# Substitutions in a minibinder against a GNAT family acetyltransferase

The target is an acetyltransferase (GNAT) family protein from Actinomycetes.

Target sequence: MSTDLRILPVAADDERAVRDWHDVHNLIIPPDALTLDEVRERAVRNRLDVAYLGDTLVGCATLRPPTPDNDGTATVIARILPAHRRRGLGTAFYAHVLERARALSPAAVETIVLESNQDGLRFALAHGFTETERYLLPGDTVAYLTLRLP

Starting binder sequence: VSDEEEEARGALNAEPLARILRRNPHKVEARREFEEIVRSGRARARVLSELYLKHETPLRKAFRDDL

Structure prediction before any mutation:
């Protein structure tokens, strides 16, 4: 039974949770590494979660809620560390975040993946997302991919 | 379609930049300039890339926040 996944919110003043979220994010997406202060600021405006199996850190997630400023779009990102990507943990974590997003009655659900993140792209496509947009920031060689759930 | 137009197809279009600026209201100067570019019908990829580069540090950080 793989239901021991413990999903905890990241409060900006919770030093342990902030560091854990930071460490998973930066390990999975090194090109977009964040400082601890940047994680704290993100935790104020988004709903961040960390996931554990027992005491073992295994994942991080982001829910950006729908607002008028984003055209009612919820953004859902759930990541499991490579060493733990078995036994349905990614699906369970993603399902948790997606259910929270759906409870907000969003006009659309999106996720965003760097094109160099083949694991993340494969995961999003397997869960029904399709690419709707891509853009390359001036000076970069790796595009941002916006994927949307039909 | 010119080589410049093909190269710009994957570049920074108005939609991603508008989205980022809406979510970052404290970027007043960049937002005002963007709105003028759009209002004047000049929202081409080259013009938007120039705007991005003018405000690169805060805009790059704002785009990274999507991840």
């Amino acid at each position: 039974m793989s239901t021991d996944l413990r999903i905890l919110p990241v409060a900006a003043d919770d030093e342990r949770a902030v560091r854990d979220w930071h460490d998973v994010h930066n390990l999975i997406i090194p090109p977009d590494a964040l400082t601890l202060d940047e994680v704290r600021e993100r935790a104020v405006r988004n709903r961040l979660d960390v996931a554990y199996l027992g005491d073992t850190l295994v994942g991080c997630a982001t829910l950006r809620p729908p607002t008028p400023d984003n055209d009612g779009t919820a953004t859902v990102i759930a990541r499991i560390l490579p060493a733990h990507r078995r036994r349905g943990l990614g699906t369970a974590f993603y399902a948790h975040v997606l259910e929270r997003a759906r409870a907000l009655s969003p006009a659309a659900v999106e996720t965003i993946v760097l094109e160099s993140n083949q694991d993340g792209l494969r995961f999003a496509l397997a869960h029904g997302f399709t690419e709707t947009e891509r853009y390359l920031l001036p000076g970069d060689t790796v595009a941002y991919l916006t994927l949307r759930l039909p | 379609v010119s080589d410049e137009e093909e190269e710009a197809r994957g570049a920074l279009n108005a939609e991603p930049l508008a989205r980022i600026l809406r979510r970052n209201p404290h970027k007043v100067e960049a937002r005002r300039e963007f709105e003028e570019i759009v209002r004047s019908g000049r929202a081409r990829a080259r013009v938007l890339s120039e705007l991005y580069l003018k405000h690169e540090t805060p805009l790059r950080k704002a785009f990274r926040d999507d991840l």

All structures and effects on binding described here are computed, not measured.

## Trial 1: E15R+R64W

The starting design is the first baseline. Its E15, in helix 2, grazes target E133, while its R64, in helix 4, lies against target D32 and forms a salt bridge with it. The variant ranks far lower. No reliable binding pose emerges. A bulky indole may fit poorly beside the target's acidic loop, but either substitution could be responsible.

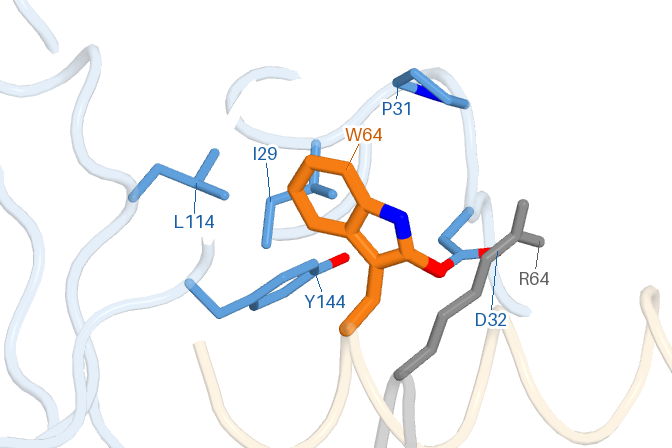
R64W near target P31, D32 and Y144, with the old side chain gray, the new one orange and target residues blue. Dashes in these pictures mark polar contacts in a single prediction; the description keeps to bonds found in a majority of the models.

## Trial 2: P16W+L67R

Binder P16 rests on target Y135. The binder's last residue, L67, nestles among target I112, L114 and Y144 and hydrogen-bonds through its backbone to target R79. Replacing both brings a large predicted loss. The new contacts are uncertain, though a charged arginine would plausibly suit this largely nonpolar patch less well than leucine.

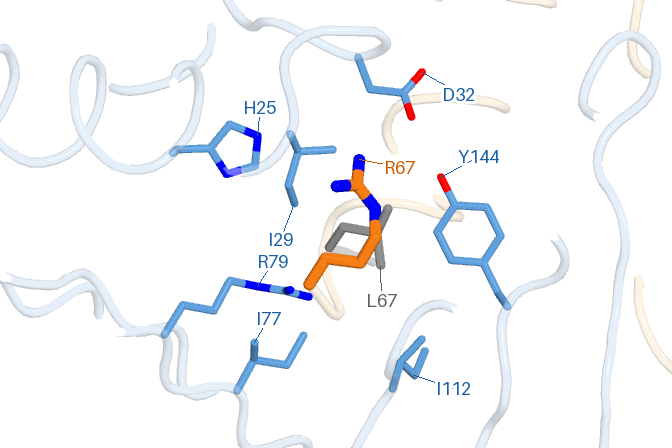
L67R with target I29, R79, I112 and Y144.

## Trial 3: P16L+L67Q

Leucine replaces the proline on target Y135, and glutamine replaces the leucine beside target I112, L114 and Y144. This pair ranks far below the baseline, with no dependable pose. Glutamine is close to leucine in size, so any harm it does may come from its polarity.

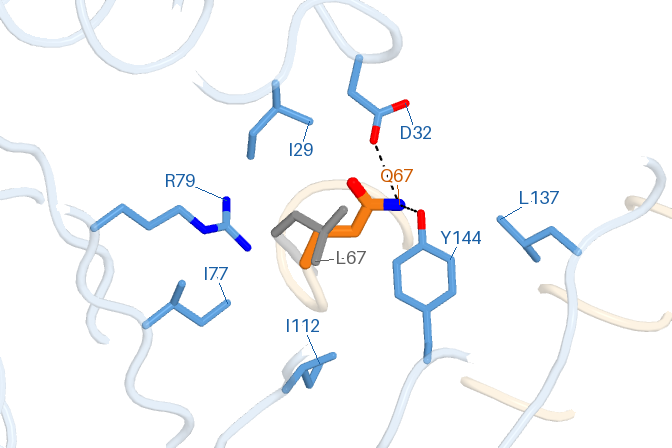
L67Q with target R79, I112 and Y144.

## Trial 4: A11Y+P16R

Binder A11, in a loop, lightly touches target L136, and binder P16 meets the neighboring Y135. Enlarging both gives a large predicted loss. The binder cannot be placed with confidence, perhaps because this stretch lies too close to the target to admit larger side chains.

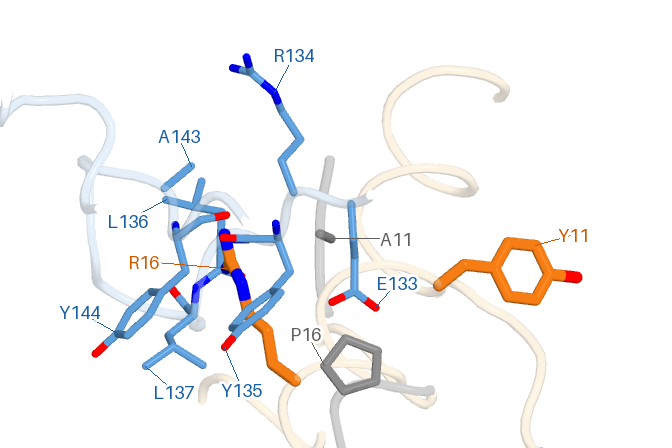
A11Y+P16R laid onto the baseline pose, near target E133, Y135 and L136.

## Trial 5: K61Y+L67Y

Tyrosines replace binder K61, which pairs with target E38, and binder L67, which sits against target I112, L114 and Y144. The design ranks far lower and has no trustworthy pose. Removing a salt bridge, crowding the nonpolar patch, or both could account for this.

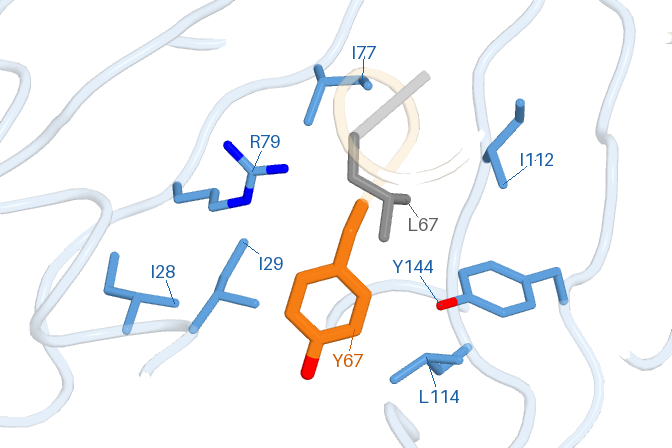
L67Y with target I112, L114 and Y144.

## Trial 6: G10L+D65Q

Binder G10 brushes target L136, while binder D65 forms salt bridges with target R42 and R45. The result is a large predicted loss, leaving the binding geometry unresolved. A neutral amide cannot balance these arginines as a carboxylate does, although losing the loop's glycine may matter too.

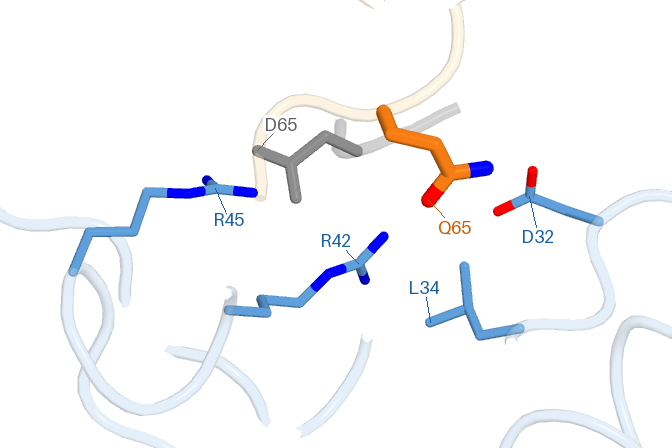
D65Q laid onto the baseline pose, near target R42 and R45.

## Trial 7: A11G+P16V

Binder A11, at the edge of target L136, loses its methyl group, and valine takes over from the proline on target Y135. The variant ranks far lower. Its contacts cannot be assigned. Both substitutions free the backbone, which may loosen the approach to helix 2.

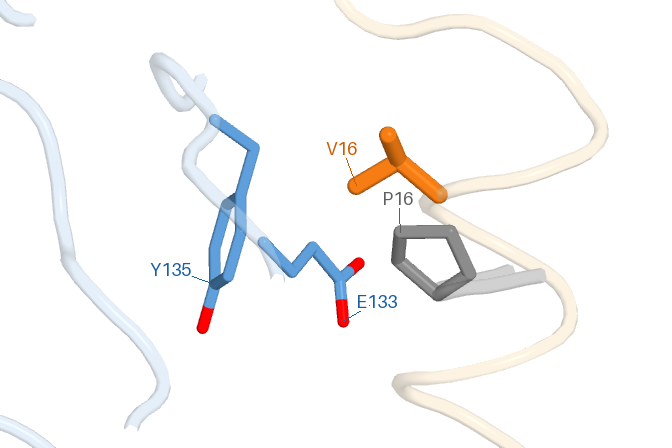
P16V beside target E133 and Y135.

## Trial 8: D66L

Binder D66, in helix 4, makes a salt bridge with target R64 and touches target I112. On its own, leucine here causes a large predicted loss. No convincing complex is found, suggesting that this particular baseline cannot spare the charge pair.

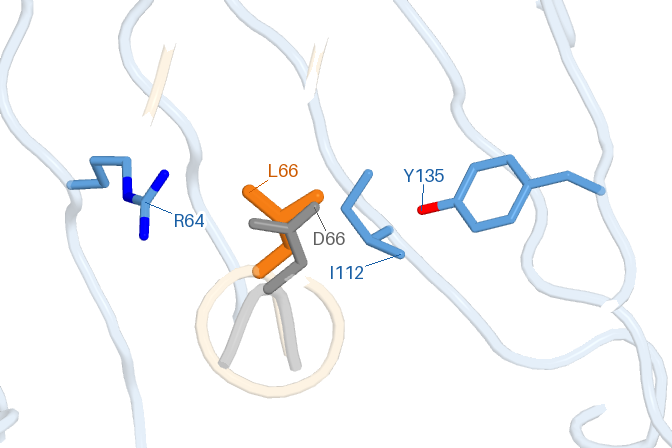
D66L with target R64, I112 and Y135.

## Trial 9: P16V

Valine again replaces the binder proline that rests on target Y135, now as the only substitution. It ranks far lower, without a reliable pose. This change is therefore sufficient for a loss like that in trial 7. Proline's compact ring probably offers a fit against the tyrosine, or a backbone restraint, that valine lacks.

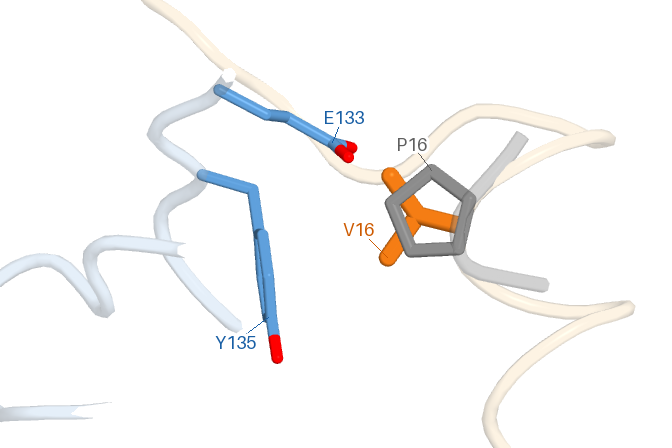
P16V with target E133 and Y135.

## Trial 10: L67M

Methionine replaces binder L67 against target I112, L114 and Y144, keeping the position nonpolar. The predicted loss is large, and the pose is undetermined. Hydrophobicity alone seems insufficient: the site may prefer leucine's branched shape to a longer, more flexible chain.

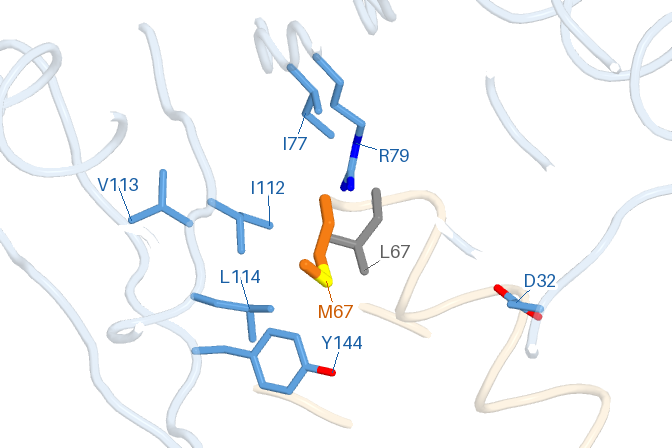
L67M among target I112, L114 and Y144.

## Trial 11: R60N+L67K

Binder R60 pairs with target D140, and binder L67 occupies the patch around target I112 and Y144. With asparagine and lysine in their places, the design ranks far lower. No new contacts can be trusted. The pair removes a salt bridge and brings charge to a nonpolar site, and either could be costly.

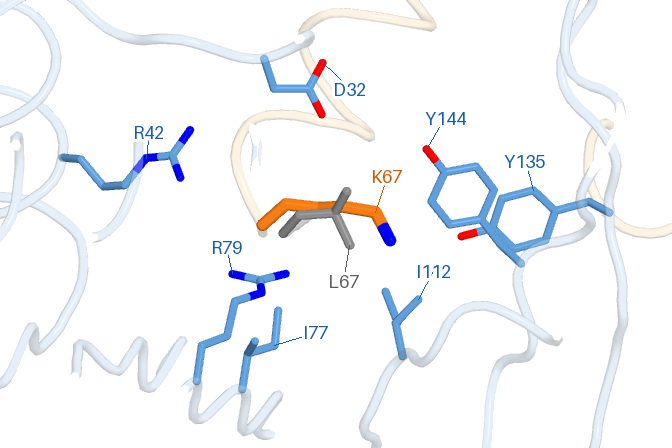
L67K near target D32, R79, I112 and Y144.

## Trial 12: R23D+Y52I

Binder R23 only skims target R64, whereas binder Y52 lies across target L137 and P138. Together the substitutions give a large predicted loss. With no credible pose, nothing shows the aspartate pairing with the target arginine. Isoleucine may also cover the target loop less well than an aromatic ring.

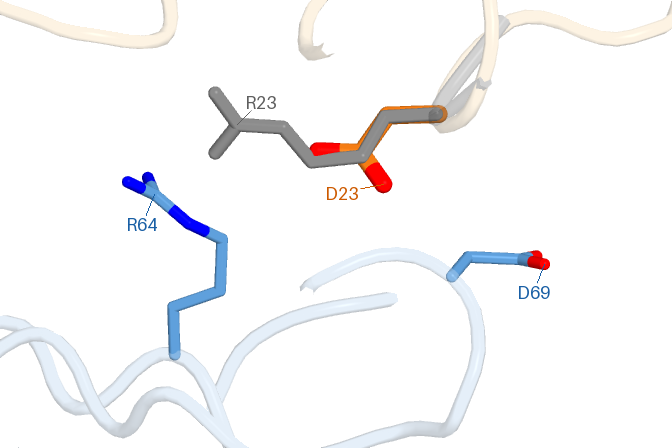
R23D laid onto the baseline pose, near target R64 and D69.

## Trial 13: P16V+S49V

Valines replace binder P16, on target Y135, and binder S49, in marginal contact with target P138. This variant ranks far below the baseline and cannot be positioned reliably. P16V alone does the same, so the trial shows only that S49V does not rescue it.

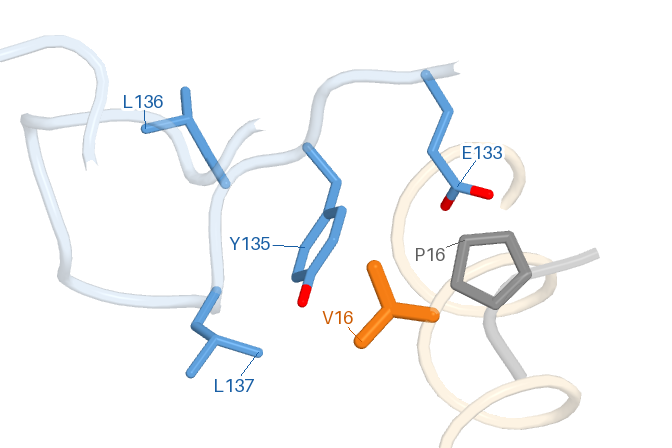
P16V near target E133, Y135, L136 and L137.

## Trial 14: L53F+R60P

Binder L53 leans on target P138, and binder R60 forms its salt bridge with target D140. A large predicted loss follows, with no clear binding mode. Proline removes the charge and probably distorts helix 4, though crowding by phenylalanine cannot be excluded.

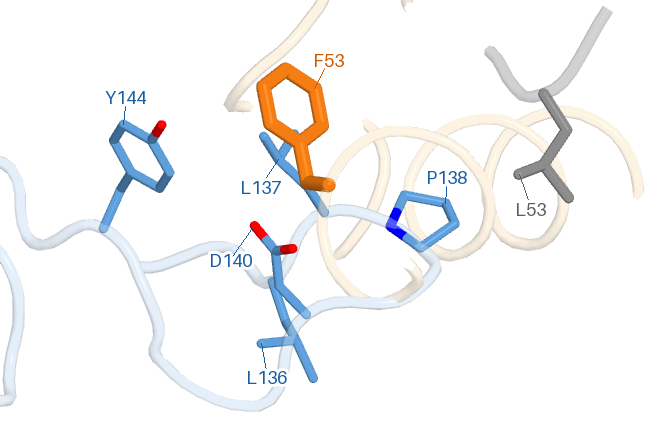
L53F laid onto the baseline pose, near target L137, P138 and D140.

## Trial 15: Y52F

Binder Y52, whose ring covers target L137 and P138, loses its hydroxyl. The variant ranks higher and becomes the baseline.

F52 keeps both partners. Elsewhere, binder L12 gains contact with target Y135 and the backbone of binder D65 hydrogen-bonds to target R64, while binder L67 loses touch with target L114. A wholly nonpolar ring probably suits the leucine and proline surface better, and may let the binder settle a little differently.

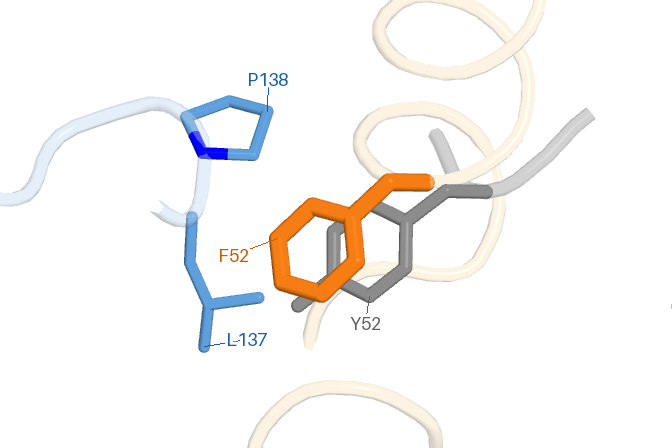
Y52F against target L137 and P138.

## Trial 16: G10A

In the baseline carrying F52, a methyl group is added to binder G10, which just reaches target L136. The design ranks far lower, and its pose is uncertain. The loop may need a backbone conformation, or a closeness to the target, that glycine most readily allows.

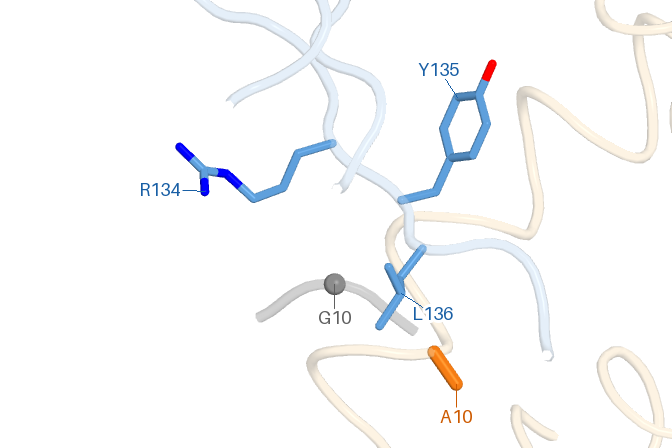
G10A laid onto the baseline pose, near target R134, Y135 and L136.

## Trial 17: S49R+D66L

Binder S49 scarcely meets target P138. Binder D66 lies against target R64 and I112, forming a salt bridge with the arginine. The pair yields a predicted gain, and both substitutions join F52 in the baseline.

R49 now rests on target P138. L66 gives up the salt bridge but still touches target I112, and its backbone hydrogen-bonds to target R64. Binder L12 and L67 pick up contacts with target L137 and L114, respectively. Since D66L alone ranks far lower in trial 8, its effect appears to depend on context. Packing from R49, F52 or both may make the charge pair dispensable, but whether leucine itself helps is unknown.

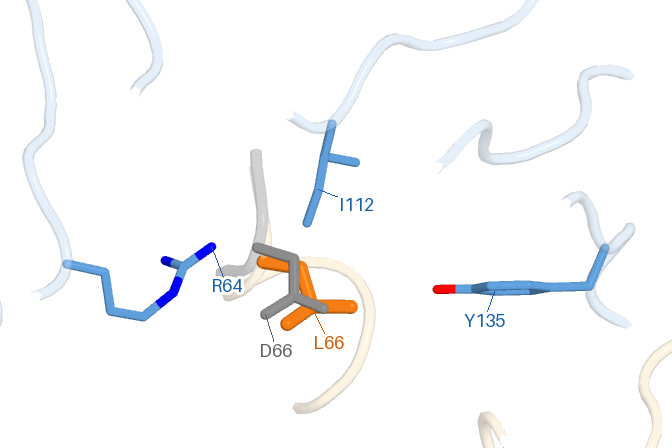
D66L beside target R64, I112 and Y135.

## Trial 18: K27L+R64H

Binder K27, in a loop, has no consistent contact with the target. Binder R64 lies against target D32, without a salt bridge in this baseline. The variant ranks higher, and both substitutions are kept.

H64 stays against target D32 and adds a hydrogen bond to the backbone of target P31, while L27 still has no regular partner. The compact, polar ring may match this target loop better than arginine does, although an indirect contribution from L27 cannot be separated out.

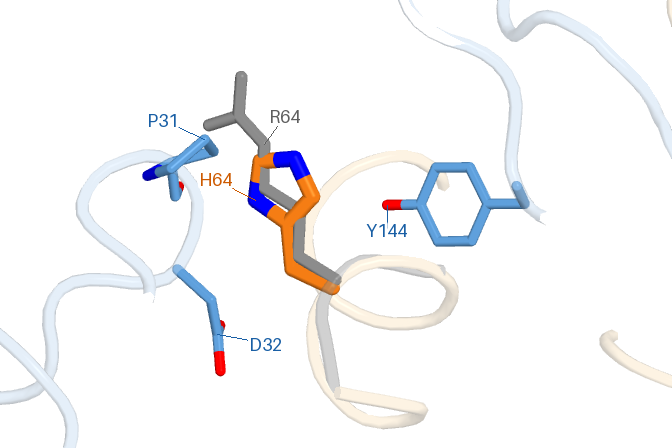
R64H with target P31, D32 and Y144.

## The design carrying K27L+S49R+Y52F+R64H+D66L

The variant from trial 18 is the best overall. It ranks far higher than the start, and its interface is predicted with confidence.

Final binder sequence: VSDEEEEARGALNAEPLARILRRNPHLVEARREFEEIVRSGRARARVLRELFLKHETPLRKAFHDLL

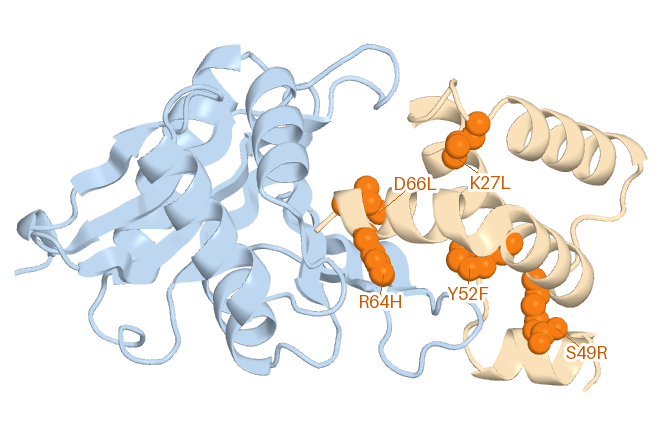
The whole final complex, with the target pale blue, the binder pale orange and side chains that differ from the start as orange spheres.

## What this target wants from a binder

The predictions favor close, nonpolar packing over target Y135, L137 and P138. Binder L12, P16, F52, L53 and F63 supply it, joined by R49. Phenylalanine is preferred to tyrosine at binder position 52, and proline to valine at 16. Binder G10 and L12 make backbone hydrogen bonds with target L136, and even alanine at position 10 brings a large predicted loss.

At the binder's C-terminal end, the predictions favor leucine at 67, against target I29, L114 and Y144, with its backbone bonded to target R79. Histidine at binder position 64 fits beside target P31 and D32. Position 66 accepts leucine only in the design that also carries R49 and F52.

Complementary charges surround these contacts: binder R19, R22, R60 and K61 pair with target E133, D71, D140 and E38, respectively, and binder D65 with target R42 and R45. No trial isolates their individual worth.

The predictions argue against replacing binder G10, P16 or L67, since every variant that does so ranks far lower, even with a single conservative substitution. On the weaker evidence of paired substitutions, they also discourage tryptophan at binder position 64 and removal of the charges at 60, 61 and 65.